User: The target is interleukin-15 from Bubalus bubalis.

Target sequence: NWQYVINDLKTIEHLIQSIHMDATLYTEGDAHPNCKVTAMQCFLLELRVILHESKNAAIYEIIENLTMLANSNLSSIENKTELGCKECEELEEKSIKEFLKSFVHIVKMFINTS

Starting minibinder: NPPLTEEDYRKQAEAVELLERIQDILEFIRDSGALTEAEARKPDRQAFRYYLKAEGLGNPAIIAKAVDKLKEIKEEYARIKREAQQ

Predicted starting complex, target first:
């Protein structure tokens, strides 16, 4: 259920307000519907970068739960192969706050197309 | 066991290149005598991204070597942090 992924993202947004992180993350701001799975996979990889930079146990547990939920929802999609999409490294790097907002936006795309 | 395909060799070559990029970062951090914690943070992050890409290519021997290099980078980063606190 993609709504639980949004709940986890909102919790992370609140937790990072008390933590200073200067990392910038590859962020797809305007994913084409034909590249939504590719974009989701890039978002999930960049969450691992947040874990690498942070030593916060609460953020770690939430990111693990979020990743498990997102992968479970992605596994129900039969054709995950998407052609002509940007590599993660080609995406603009944005702040963690902007990254999380874009992440919520892509999840809403998955909700609207289910 | 089936023989390696052309794609398997291409993935292996890409994984080796990623490992070399991680090594270059380790040498940069190690050889830069005045590197601050803030200056090391971006190279450290980029090495981790190269590792993630190598992990996705699936060659266990190269992944193990990349993990070893990340451990070395972590040790260098920890040393820089300690020196900054003195």
């Amino acid at each position: 259920n993609w709504q639980y992924v949004i709940n986890d993202l909102k919790t992370i947004e609140h937790l990072i307000q008390s933590i200073h992180m200067d990392a910038t993350l590859y962020t797809e701001g305007d994913a084409h519907p034909n590249c939504k799975v590719t974009a989701m996979q890039c978002f999930l990889l960049e969450l691992r970068v947040i874990l690498h930079e942070s030593k916060n146990a609460a953020i770690y547990e939430i990111i693990e739960n979020l990743t498990m939920l997102a992968n479970s929802n992605l596994s129900s999609i039969e054709n995950k192969t998407e052609l002509g999409c940007k590599e993660c490294e080609e995406l603009e790097e944005k702040s963690i706050k902007e990254f999380l907002k874009s992440f919520v936006h892509i999840v809403k795309m998955f909700i609207n197309t289910s | 066991n089936p023989p390696l395909t052309e794609e398997d060799y291409r993935k292996q070559a890409e994984a080796v290149e990623l490992l070399e990029r991680i090594q270059d970062i380790l040498e940069f951090i190690r050889d830069s005598g005045a590197l601050t914690e803030a200056e090391a943070r971006k190279p450290d992050r980029q090495a981790f991204r190269y590792y993630l890409k190598a992990e996705g290519l699936g060659n266990p021997a190269i992944i193990a070597k990349a993990v070893d290099k990340l451990k070395e980078i972590k040790e260098e980063y920890a040393r820089i942090k300690r020196e900054a606190q003195q």

Model: All structures and binding outcomes here are predictions, with no measurements behind them.

User: What do R41K and L52K do to the binder?

Model: The variant scores slightly below its parent, the starting design. On helix 2, K41 keeps the salt bridge to target D22. K52 still lies against target R48 and reaches target L45, but brings like charges together, while binder E55 loses its bridge to R48. Repulsion may explain the dip.

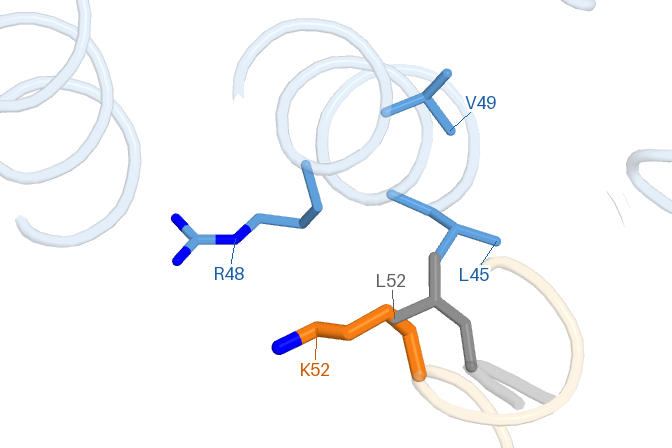
L52K beside target L45, R48 and V49, with the old side chain gray, the new one orange and target residues blue. Only one of the repeated predictions is pictured each time, with dashes for its possible hydrogen bonds; the text counts only contacts that most of the models share.

User: What about L19I, L35F and E55L?

Model: Predicted affinity falls, and the binder cannot be placed reliably. In the parent, L19 on helix 1 and L35 in a loop make no steady target contact, whereas E55 pairs with target R48. Leucine cannot form that salt bridge, but any of the substitutions could be responsible.

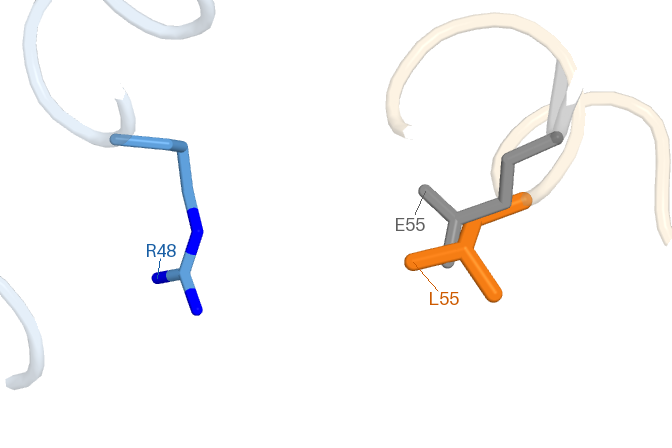
E55L near target R48.

User: And R45N, R49Y and L52Q?

Model: This variant comes out far behind in the prediction, with no dependable binding mode. The parent's R45 bridges to target D22 and E53, its R49 bridges to target E46 and hydrogen-bonds to the target's T24 backbone, and its L52 rests against target R48. Removing both arginines probably spoils the match to this acidic surface.

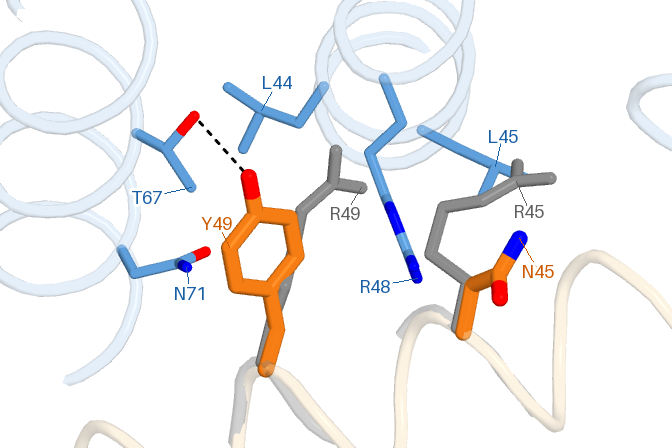
R49Y and R45N, with the old binder overlaid on the new pose, near target L44, L45, R48, T67 and N71.

User: How do Q46R, F48Y and L52A fare?

Model: They score far below the parent, and the binder's placement is uncertain. Beforehand, Q46 only grazes target Y26, while F48 covers target R48, V49 and H52. Alanine at 52 would give up much of leucine's nonpolar packing, a plausible cost that is not isolated here.

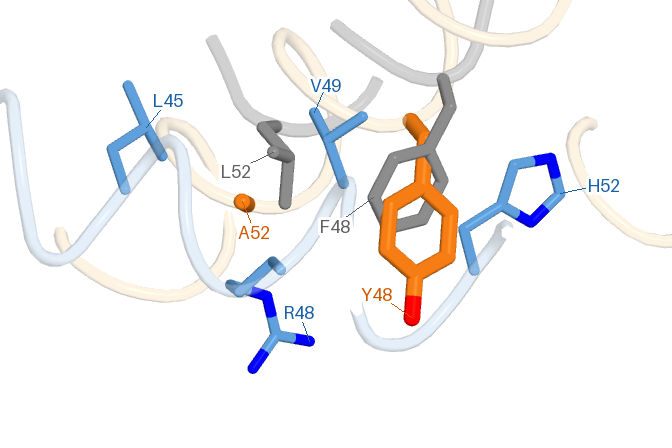
F48Y and L52A with target L45, R48, V49 and H52.

User: What happens with D24G and L57M?

Model: Predicted affinity rises, and this variant becomes the parent. Neither position 24 on helix 1 nor loop position 57 touches the target steadily, before or after, so the contacts do not explain the gain.

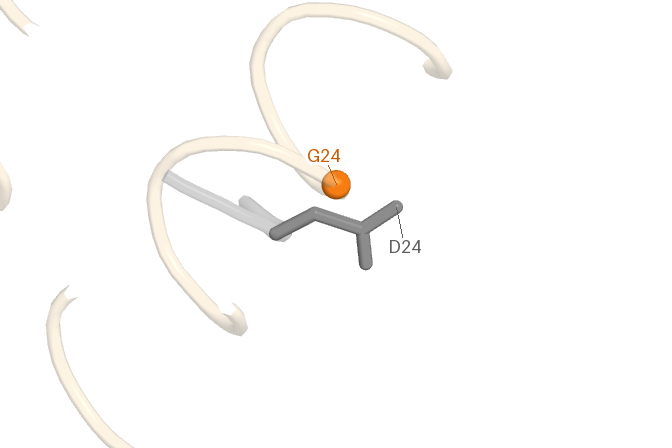
D24G, with no target residue close enough to draw.

User: What about K11R, E55L and K71Y?

Model: The variant scores above the parent, and all three substitutions are kept. L55 gives up the salt bridge to target R48, so that pairing appears dispensable. Positions 11 and 71, on helices 1 and 3, remain without steady target contact. Elsewhere, binder R49 and K53 now meet target L45, and binder Y50 meets target E89. This added packing may account for the improvement.

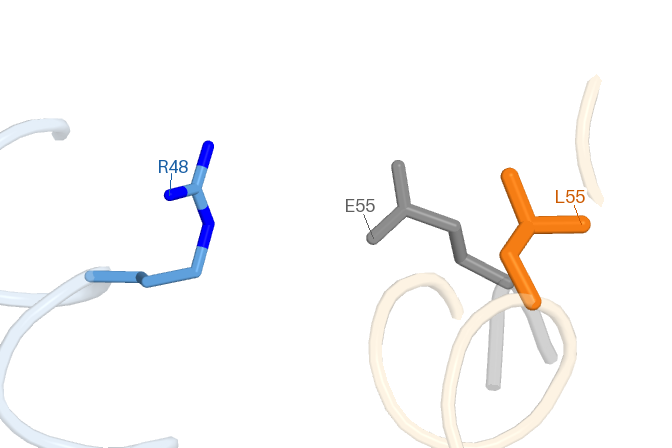
E55L beside target R48.

User: And Q46M, Y50H and K65Y?

Model: Predicted affinity falls sharply. M46 trades a hydrogen bond to target Y26 for packing against target Y26 and E93, while H50 bonds to Y26 and stays against target E89. On helix 3, Y65 loses lysine's salt bridge to target E87. The binder also shifts, breaking its D44 hydrogen bond to target H52. The new contacts apparently cannot make up for these losses.

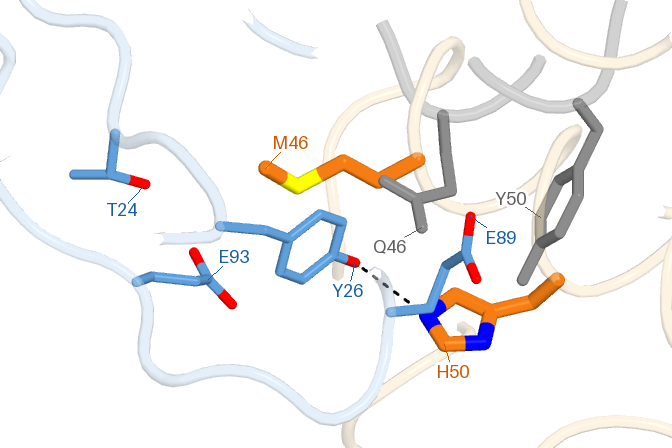
Q46M and Y50H among target T24, Y26, E89 and E93.

User: What comes of N1S, R45H and Q85E?

Model: The prediction puts them far behind, without a reliable docked structure. Binder positions 1 and 85 have no steady target contact in the parent, but R45 lies along target A23 and V49 and bridges to target E53. That makes the shorter, mostly neutral histidine the likeliest cause.

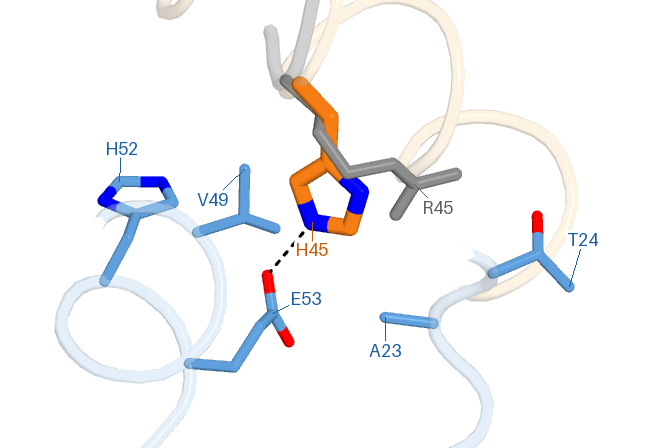
R45H with target A23, T24, V49, H52 and E53.

User: How about D44L and K65Y?

Model: This pair scores far below the parent. L44 removes an acid from near target E53, but also the hydrogen bond to target H52, and Y65 again forfeits the bridge to target E87. Neither new side chain finds a steady partner. Although polar contacts form elsewhere, packing against target L45, V49 and E89 thins.

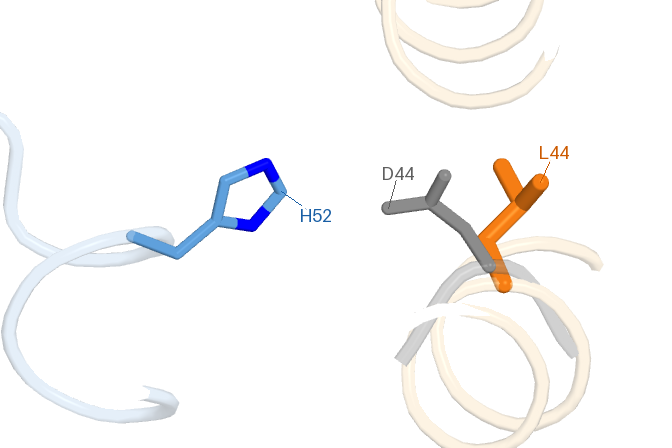
D44L beside target H52.

User: What do F48Y and G56Y do?

Model: They come out ahead in the prediction and are carried forward. Y48 keeps an aromatic ring against target V49 and H52 but leaves target R48, which Y56 now reaches where glycine had no side chain to offer. Binder M57 gains contact with target L45 as binder R49 loses it. Broader packing may be the benefit, though neither tyrosine is tested alone.

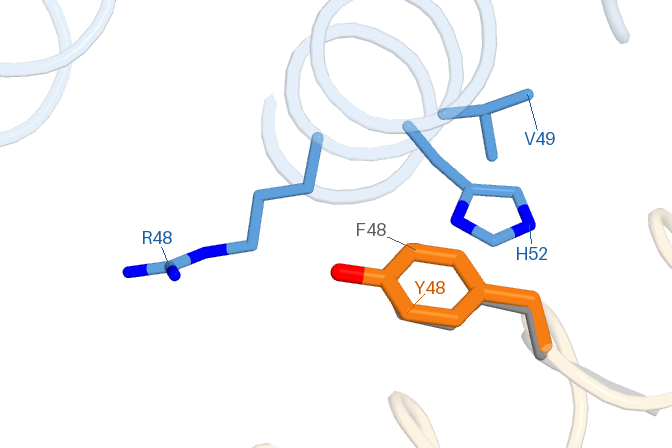
F48Y with target R48, V49 and H52.

User: And R45K, Y48A and L52V?

Model: Predicted affinity falls steeply, leaving no trustworthy pose. Lysine keeps the charge that pairs with target E53 but lacks arginine's broad hydrogen-bonding tip. Alanine removes the ring over target V49 and H52, and valine shortens the side chain facing target L45 and R48. Together they probably leave the interface underfilled.

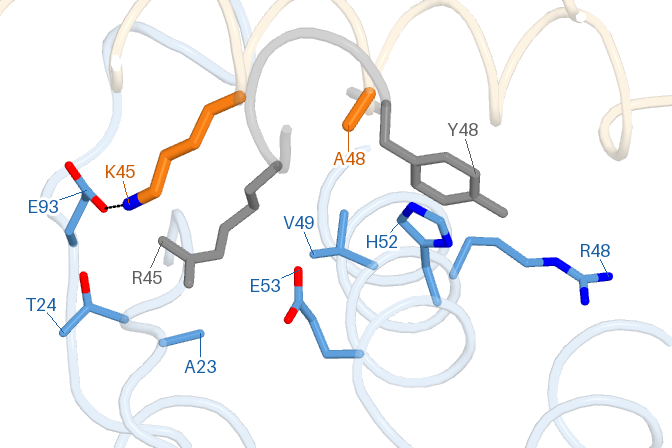
R45K and Y48A with target A23, T24, R48, V49, H52, E53 and E93.

User: What about D44L, R45H and Q46L?

Model: The variant scores far below the parent. The leucines lose the hydrogen bonds to target H52 and Y26. H45 still touches target V49, but offers target E53 a hydrogen bond in place of a salt bridge. Binder Y56 and M57 also lose their packing. This stretch of helix 2 seems to need its polar pairings.

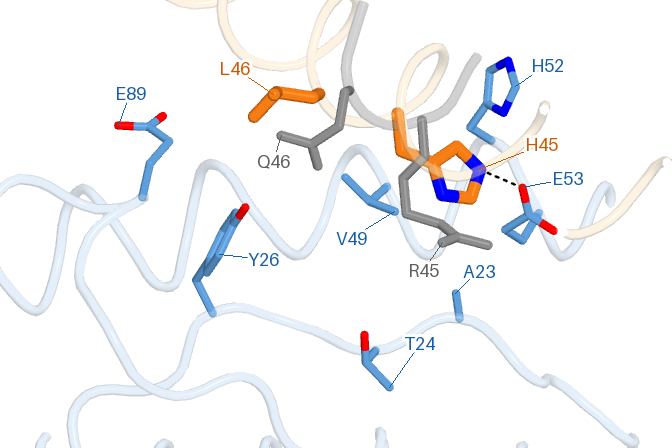
R45H and Q46L with target A23, T24, Y26, V49, H52, E53 and E89.

User: How do Y48W, R49L and Y56D compare?

Model: They come out far behind in the prediction, with the binder's position unresolved. Leucine cannot reproduce arginine's bonds to target E46 and the target's T24 backbone. Tryptophan may crowd target V49 and H52, and aspartate removes the ring against target R48. Their separate effects are unknown.

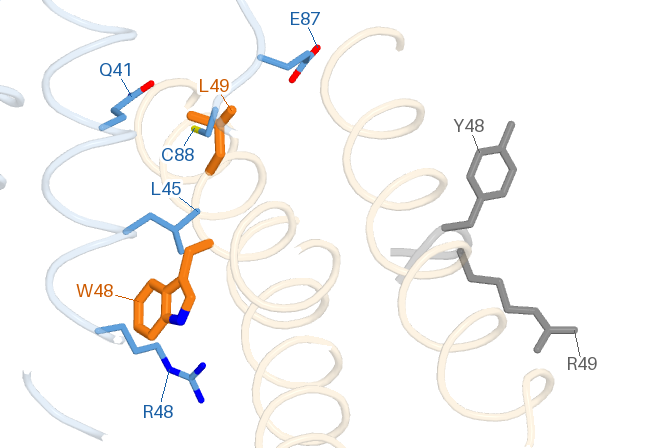
R49L and Y48W, with the old binder overlaid on the new pose, near target Q41, L45, R48, E87 and C88.

User: And Q46L with Y56F?

Model: Predicted affinity falls. L46 merely brushes target Y26, where glutamine makes a hydrogen bond. F56 lacks tyrosine's steady contact with target R48, and binder M57 leaves target L45. Both substitutions remove a polar group, and either could matter.

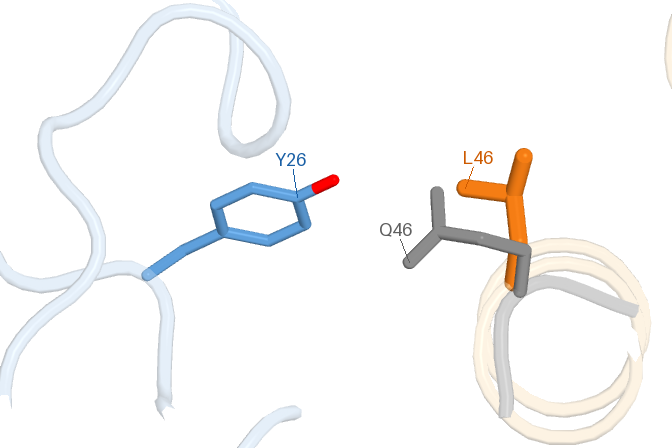
Q46L beside target Y26.

User: What happens with Q23E, A34V and R79E?

Model: The variant scores slightly above the parent and replaces it. Position 23 on helix 1 only grazes target H52 before and after, while loop position 34 and position 79 on helix 3 have no steady target contact. Binder R49 gains a salt bridge to target E93, which may help, but the contacts do not show how the substitutions bring it about.

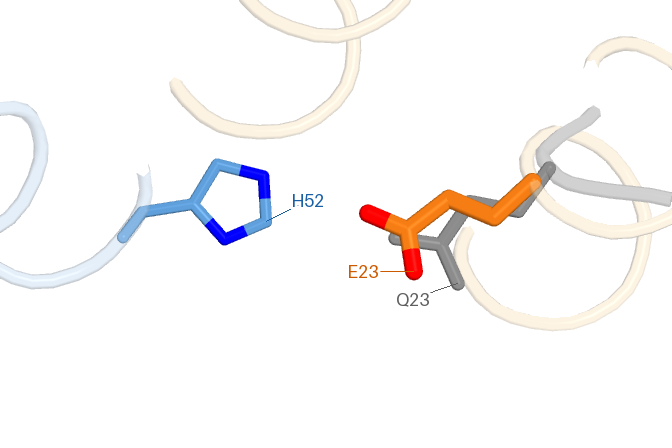
Q23E near target H52.

User: Which design is best overall, and what does this target want?

Model: That latest variant comes out far ahead of the start in the prediction. It carries K11R, Q23E, D24G, A34V, F48Y, E55L, G56Y, L57M, K71Y and R79E, and its interface is modelled with confidence.

Final sequence: NPPLTEEDYRRQAEAVELLERIEGILEFIRDSGVLTEAEARKPDRQAYRYYLKALYMGNPAIIAKAVDKLYEIKEEYAEIKREAQQ

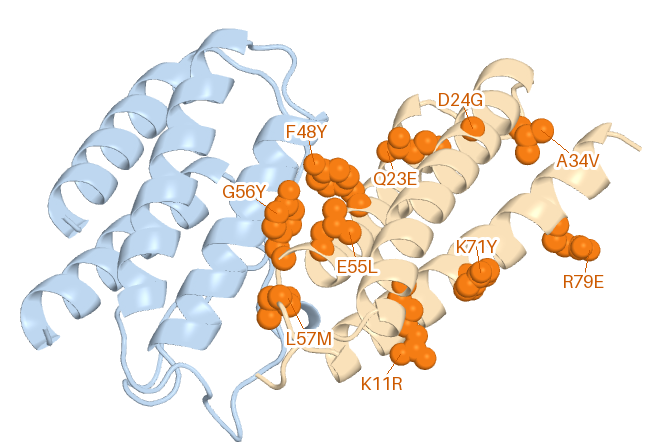
The final complex, with the target pale blue, the binder pale orange and side chains that differ from the start as orange spheres.

The predictions favor an interface carried by helix 2, with long, positive side chains facing the target's acids. Binder R45 pairs with target D22 and E53, and binder R49 with target E46 and E93. Binder R41, K53 and, from helix 3, K65 add bridges to target D22, E89 and E87, respectively. Binder D44 and Q46 supply hydrogen bonds to target H52 and Y26.

Over target L45, R48, V49 and H52, they favor substantial packing: an aromatic ring at binder position 48, leucine at 52, tyrosine at 56 and methionine at 57. Binder position 55 need not be acidic.

Because the substitutions come in groups, individual preferences remain inferences. Still, the predictions argue against replacing the binder's R45 or R49, shrinking or charging L52, putting nonpolar side chains at 44 or 46, or trading K65 for tyrosine.